User: A lone arginine sits among the leucines and methionines of this site on a putative pre-16S rRNA nuclease from the Parcubacteria group.

The target sequence is: MKVLAIDYGAKRVGLAIGDSETNLALPHGVLADMNDDELVNRLKEIIIEEEIDIIIVGEPVTLMGHASEQTQKSREFAQFLEKYLTVPVKLFDERLTSRRADAATLGATMPTRNRDELAAMFLLQDYLDKQKSNNF

The starting minibinder, 92 residues long, is: QEEEEEEEFEFMVKVFKDILKKLAEYSGRKEYEKIVKLVEAGEAEKAVVAFIKFLKENDGVKELNKFFKENNISIEEQYAVYKLMSKVMKKQ

Folding the sequences together gives this model.
Amino acid sequence: MKVLAIDYGAKRVGLAIGDSETNLALPHGVLADMNDDELVNRLKEIIIEEEIDIIIVGEPVTLMGHASEQTQKSREFAQFLEKYLTVPVKLFDERLTSRRADAATLGATMPTRNRDELAAMFLLQDYLDKQKSNNF
Amino acid sequence: QEEEEEEEFEFMVKVFKDILKKLAEYSGRKEYEKIVKLVEAGEAEKAVVAFIKFLKENDGVKELNKFFKENNISIEEQYAVYKLMSKVMKKQ
């Protein structure tokens, strides 16, 4: 299965694509300076071009599990995508990502768009690892 | 713009080669040594394709990530490796 991961942010959306058969996640760019219609249209193109079967969206909850403003925006974004896209959209809890601190902290000197891609890639890698361990 | 992209690509290839040498020593796998030789021979894209194929066929992503952690590979170096793979895959 081909999976598109989205690291949602107000200004930029980080993308990663991976395959559950090979367990390899790779960065797939950043979308920026787009309104909702432009973003949906670009995602539709990616879904077709890359033969995406499912989208995952990162859900940034606090360590105590409380919803923040960013959490609510990510949930609303996922609901919006589910309404307009032809593939399933799932939220994935960012607390479960072992490498999120690496993307935010250790990459502080790298360009912001590179960090967004990397965050999406780490999110996707954790998703794929969990799917593999849960499949029989 | 094209000159900057070529310089960025060549930098990523240099990082990839250096990291792959360390990975070969860490793992003891001859396949990584063969891929390093492809890079040294100027066959960088073929080397990256071979690396991706090896990772896919051998469940090698876990070993790669373990290697990154245990050898304190910087996040910038890790990104260069992943981004190079992404760029080469787009050309395939």
């Amino acid at each position: 299965m081909k999976v598109l991961a989205i690291d949602y942010g107000a200004k930029r959306v980080g993308l990663a694509i991976g395959d559950s058969e090979t367990n390899l996640a790779l960065p797939h760019g950043v979308l920026a300076d787009m309104n909702d219609d432009e973003l949906v249209n670009r995602l539709k193109e990616i879904i077709i071009e890359e033969e995406i079967d499912i989208i995952i969206v990162g859900e940034p909850v606090t360590l105590m599990g409380h919803a923040s403003e960013q959490t609510q925006k990510s949930r609303e974004f996922a609901q919006f995508l589910e309404k307009y896209l032809t593939v399933p959209v799932k939220l994935f809890d960012e607390r479960l990502t072992s490498r999120r601190a690496d993307a935010a902290t250790l990459g502080a000197t790298m360009p912001t768009r590179n960090r967004d891609e990397l965050a999406a890639m780490f999110l996707l890698q954790d998703y794929l690892d969990k799917q593999k361990s849960n499949n029989f | 713009q094209e000159e900057e992209e070529e310089e960025e690509f060549e930098f990523m290839v240099k990082v990839f080669k250096d990291i792959l040498k360390k990975l070969a020593e860490y793992s003891g796998r001859k396949e990584y040594e063969k891929i390093v030789k492809l890079v040294e021979a100027g066959e960088a894209e073929k080397a990256v394709v071979a690396f991706i194929k090896f990772l896919k066929e051998n469940d090698g992503v876990k070993e790669l990530n373990k290697f990154f952690k245990e050898n304190n590979i910087s996040i910038e170096e890790q990104y260069a490796v992943y981004k190079l793979m992404s760029k080469v895959m787009k050309k395939q």

How are mutations judged?

Expert: Each trial is compared with the parent sequence, meaning the best design so far. All structures and binding outcomes here are computed, not measured.

User: What does E to V at binder position 76 do?

Expert: E76, in helix 5, hydrogen-bonds to target T109 and rests against M110. The mutation reduces predicted binding. Valine keeps the M110 contact, and binder Y79 gains one with target L106, but the hydrogen bond disappears, which probably explains the cost.

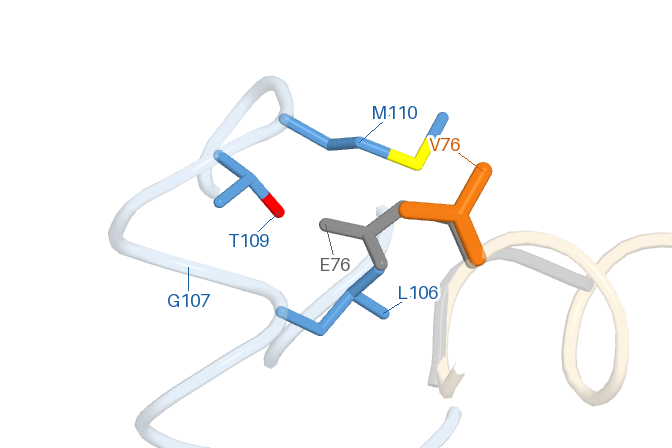
E to V at position 76, with the old side chain gray, the new one orange, and target L106, G107, T109 and M110 blue. Throughout, dashed lines are the polar contacts of just the one model drawn; some don't hold up in repeat predictions, and the text doesn't count them.

User: And D to N at position 59?

Expert: D59, in a binder loop, forms a salt bridge with target K132. Predicted binding is unchanged, so the parent sequence stays. Asparagine hydrogen-bonds to the same lysine, apparently an adequate substitute, and binder Y82 gains a hydrogen bond to target Q125.

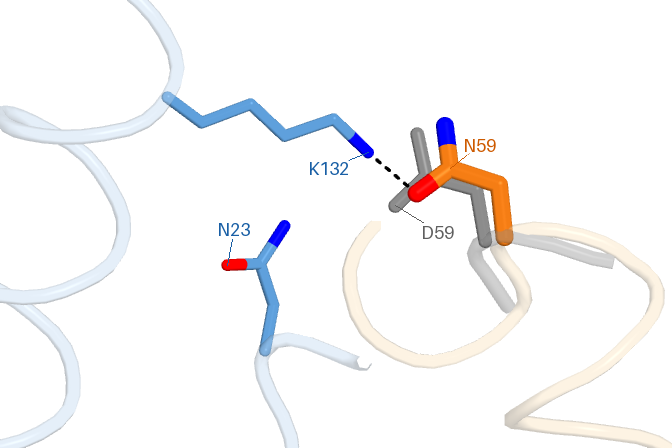
D to N at position 59, near target N23 and K132.

User: What about Y to M at position 79?

Expert: Y79, in helix 5, lies against target M110 and N114 and hydrogen-bonds to N114 and E117. This variant is a far poorer predicted binder. Methionine touches N114 and L118 but loses the tyrosine's hydrogen bonds and M110 contact. A new hydrogen bond from binder K83 to N114 seems not to compensate.

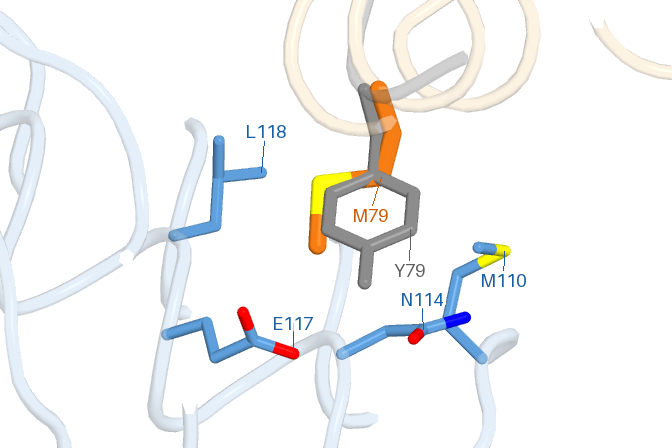
Y to M at position 79, with target M110, N114, E117 and L118.

User: How does D to E at position 59 fare?

Expert: The aspartate pairs with target K132, and lengthening it leaves predicted binding about the same. Glutamate only grazes the lysine, suggesting that this salt bridge contributes little.

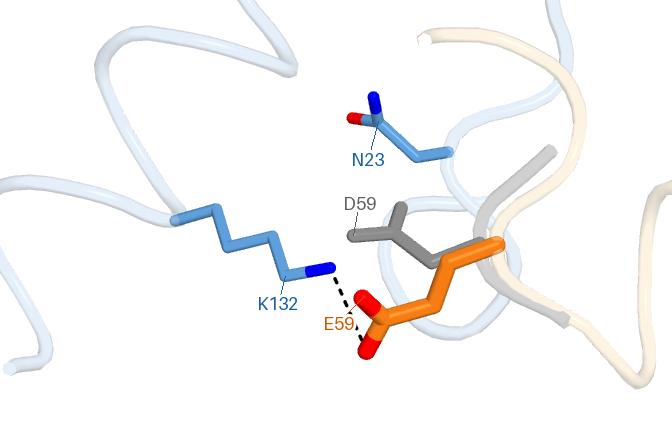
D to E at position 59, beside target N23 and K132.

User: What happens with N to L at position 65?

Expert: N65, in helix 4, only brushes target R99 and Q125. The mutation is predicted to diminish binding. Leucine keeps just a faint contact with Q125, and such marginal contacts do not explain the loss.

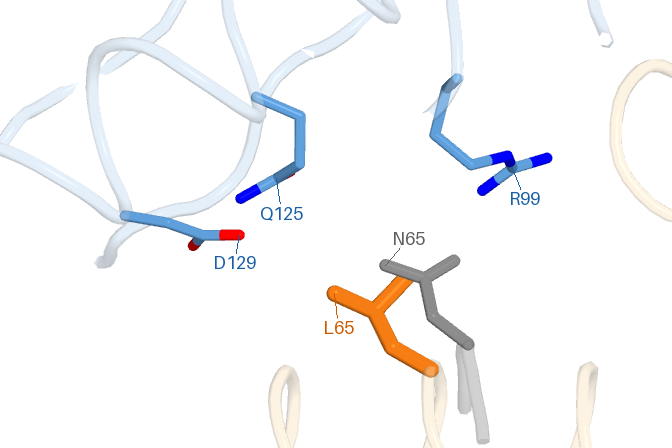
N to L at position 65, with target R99, Q125 and D129.

User: And M to N at position 85?

Expert: M85, in helix 5, leans on target L26. The variant is expected to be a weaker binder. Asparagine still reaches L26, and some packing appears elsewhere, but a polar amide probably suits leucine less well than methionine does.

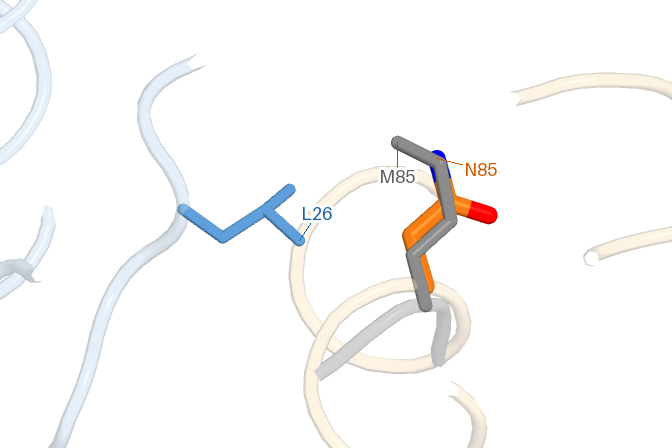
M to N at position 85, beside target L26.

User: What does Y to H at position 79 give?

Expert: The tyrosine engages target M110, N114 and E117. With histidine, predicted binding holds steady, so Y79 stays. The new ring meets M110, N114 and L118 and hydrogen-bonds to E117, though binder Q78 loses its bond to target R99. A ring that can donate a hydrogen bond seems to preserve what methionine cannot.

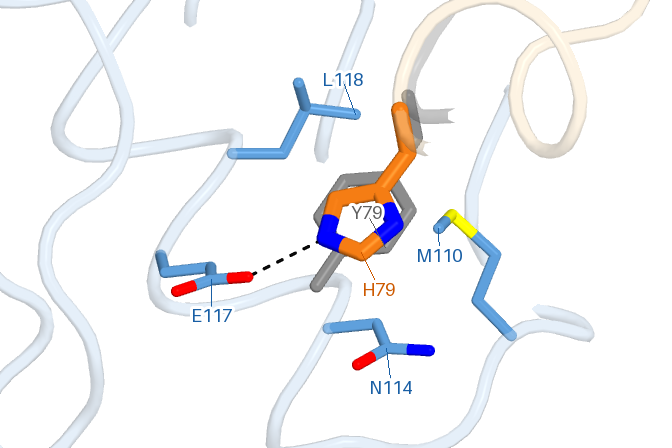
Y to H at position 79, among target M110, N114, E117 and L118.

User: And Y to N at position 79?

Expert: This replaces the same ring, with its hydrogen bonds to target N114 and E117. Predicted binding is sharply reduced. The complex cannot be modelled reliably, so new contacts are unknown. Asparagine can donate hydrogen bonds but may lack the necessary reach and packing surface.

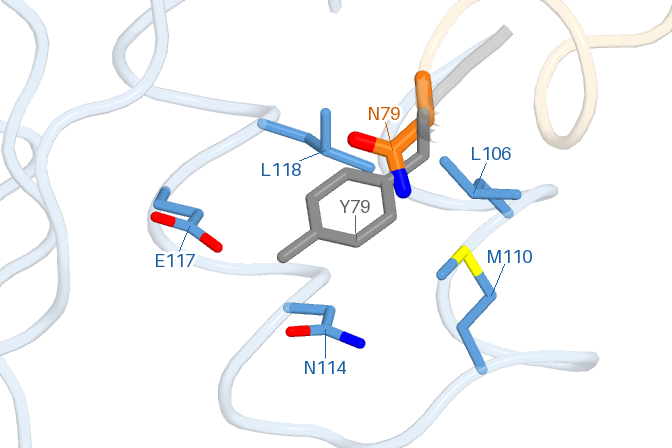
Y to N at position 79, with target L106, M110, N114, E117 and L118.

User: How about Y to W at position 82?

Expert: Y82, in helix 5, sits against target P27 and M121. Predicted binding is essentially unchanged. Tryptophan also reaches L26, L118 and F122, so broader contact alone does not appear to help here.

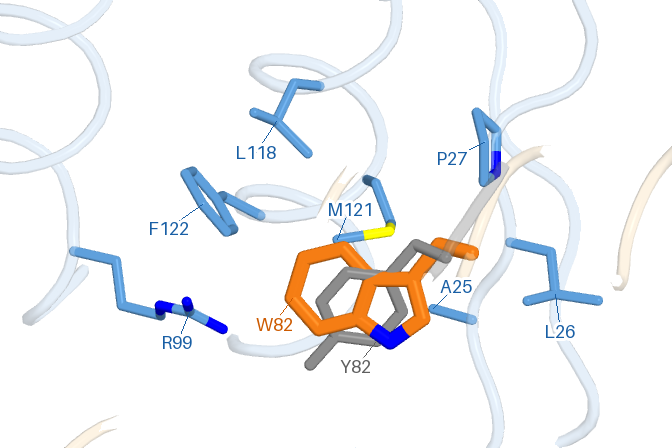
Y to W at position 82, with target L26, P27, L118, M121 and F122.

User: What follows from S to V at position 86?

Expert: S86, in helix 5, touches target P27 and hydrogen-bonds to its backbone. The mutation is expected to reduce affinity. Valine contacts L26 and P27 but has no hydroxyl, and the extra packing probably cannot repay the lost bond.

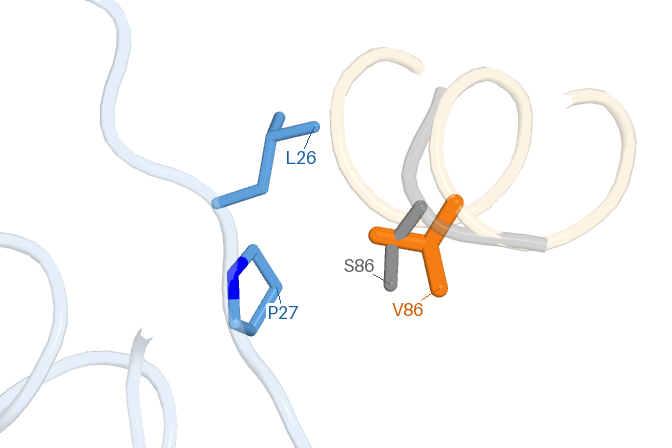
S to V at position 86, beside target L26 and P27.

User: And M to Y at position 85?

Expert: The methionine rests on target L26. This variant is expected to be a much weaker binder. No trustworthy arrangement of the complex emerges, though a bulky, rigid ring may not fit where a flexible chain does.

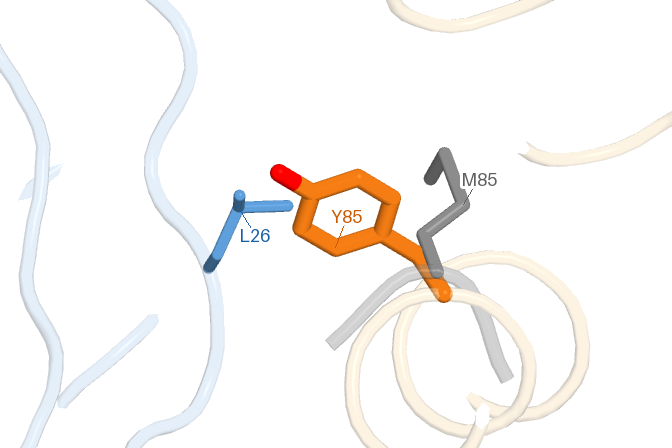
M to Y at position 85, near target L26.

User: What about Q to E at position 78?

Expert: Q78, in helix 5, hydrogen-bonds to target R99. Predicted binding is improved, and this design becomes the parent sequence. Glutamate forms a salt bridge with R99 and lies against F122, while binder M85 gains contact with target L24. The likely benefit is a charge that complements the arginine with little change in shape.

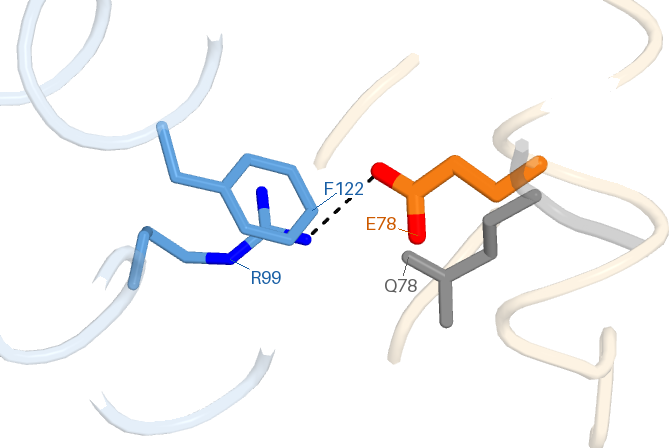
Q to E at position 78, with target R99 and F122.

User: How does V to T at position 61 compare?

Expert: In the new parent sequence, V61 of helix 4 nestles against target N23 and L24. The variant is a poorer predicted binder. Threonine keeps only L24, and binder K83 loses its packing against target E117. A hydroxyl probably suits the leucine less well than the methyl it replaces.

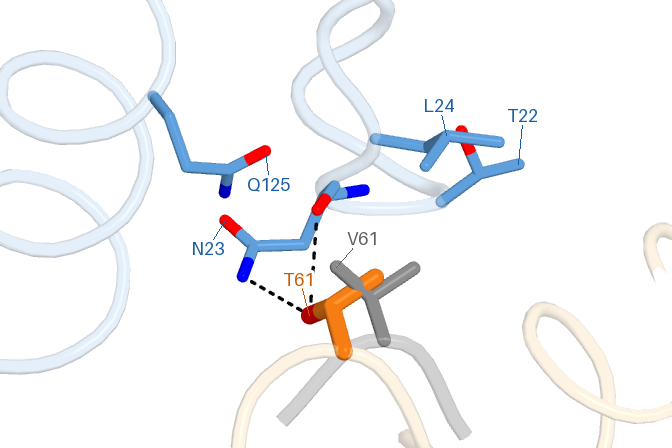
V to T at position 61, near target T22, N23, L24 and Q125.

User: And Y to E at position 79?

Expert: Y79 now contacts target M110, N114 and L118, with hydrogen bonds to N114 and E117. The mutation is predicted to diminish binding greatly. There is no dependable model of its contacts, but glutamate removes the ring and may be repelled by E117.

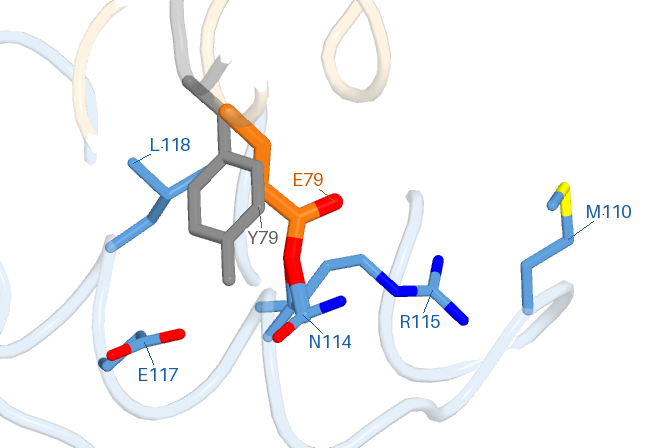
Y to E at position 79, with target M110, N114, R115, E117 and L118.

User: What does Y to H at position 82 do?

Expert: Y82 now touches target L26, P27 and M121. The variant is a better predicted binder and becomes the parent sequence, retaining E78. Histidine touches those same residues, so its own contacts do not explain the gain. Elsewhere, binder K56 gains a salt bridge with target E21, which may contribute, while binder K83 loses packing against target E117.

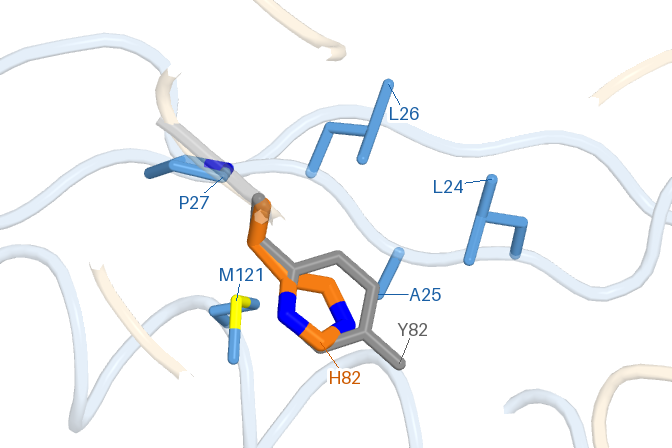
Y to H at position 82, with target L24, A25, L26, P27 and M121.

User: How about N to Q at position 65?

Expert: N65 just skims target Q125. This trial leaves predicted binding unchanged, so asparagine stays. Glutamine settles against Q125 and hydrogen-bonds to target D129, but binder K69 loses contact with target R99, perhaps offsetting those gains.

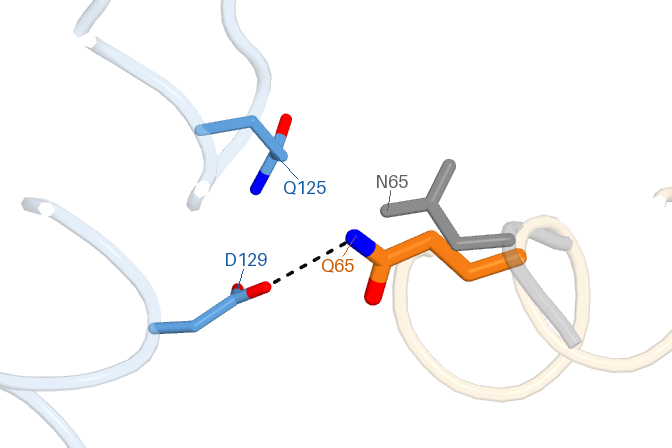
N to Q at position 65, beside target Q125 and D129.

User: And I to A at position 75?

Expert: I75, in helix 5, fits against target L106, L118 and F122. The mutation is expected to reduce affinity. Alanine reaches only L106, probably leaving this hydrophobic patch poorly filled, and binder K56 loses its salt bridge with target E21.

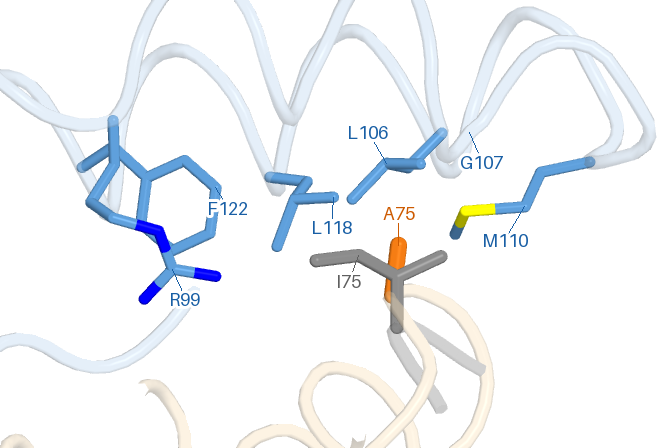
I to A at position 75, with target residues including L106, L118 and F122.

User: Which design comes out best?

Expert: The best carries Q to E at position 78 and Y to H at position 82. It is a better predicted binder than the starting design, and its interface is modelled with confidence.

Its sequence is: QEEEEEEEFEFMVKVFKDILKKLAEYSGRKEYEKIVKLVEAGEAEKAVVAFIKFLKENDGVKELNKFFKENNISIEEEYAVHKLMSKVMKKQ

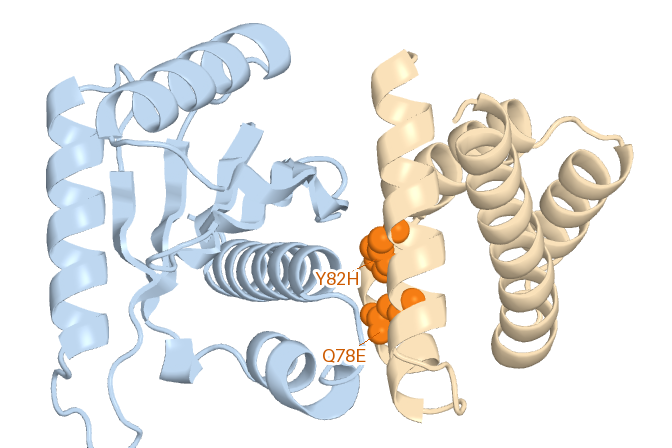
The whole final complex, with the target pale blue, the binder pale orange, and binder E78 and H82 as orange spheres.

User: What does this target want from a binder?

Expert: The predictions favor an interface carried by binder helix 5. Position 75 suits a sizeable hydrophobic side chain against target L106, L118 and F122, and position 78 a negative charge facing target R99. Position 79 calls for a ring that hydrogen-bonds to target E117, either tyrosine or histidine. Around target L26 and P27, the preferences are histidine at binder position 82, flexible methionine at 85, and serine at 86 for its bond to the target backbone. Outside that helix, valine is preferred to threonine at 61, while 59 tolerates asparagine or glutamate.

The predictions argue most strongly against methionine, asparagine or glutamate at 79 and tyrosine at 85. They also disfavor alanine at 75, asparagine at 85, and swapping the polar residues at 65, 76 or 86 for branched hydrophobic ones.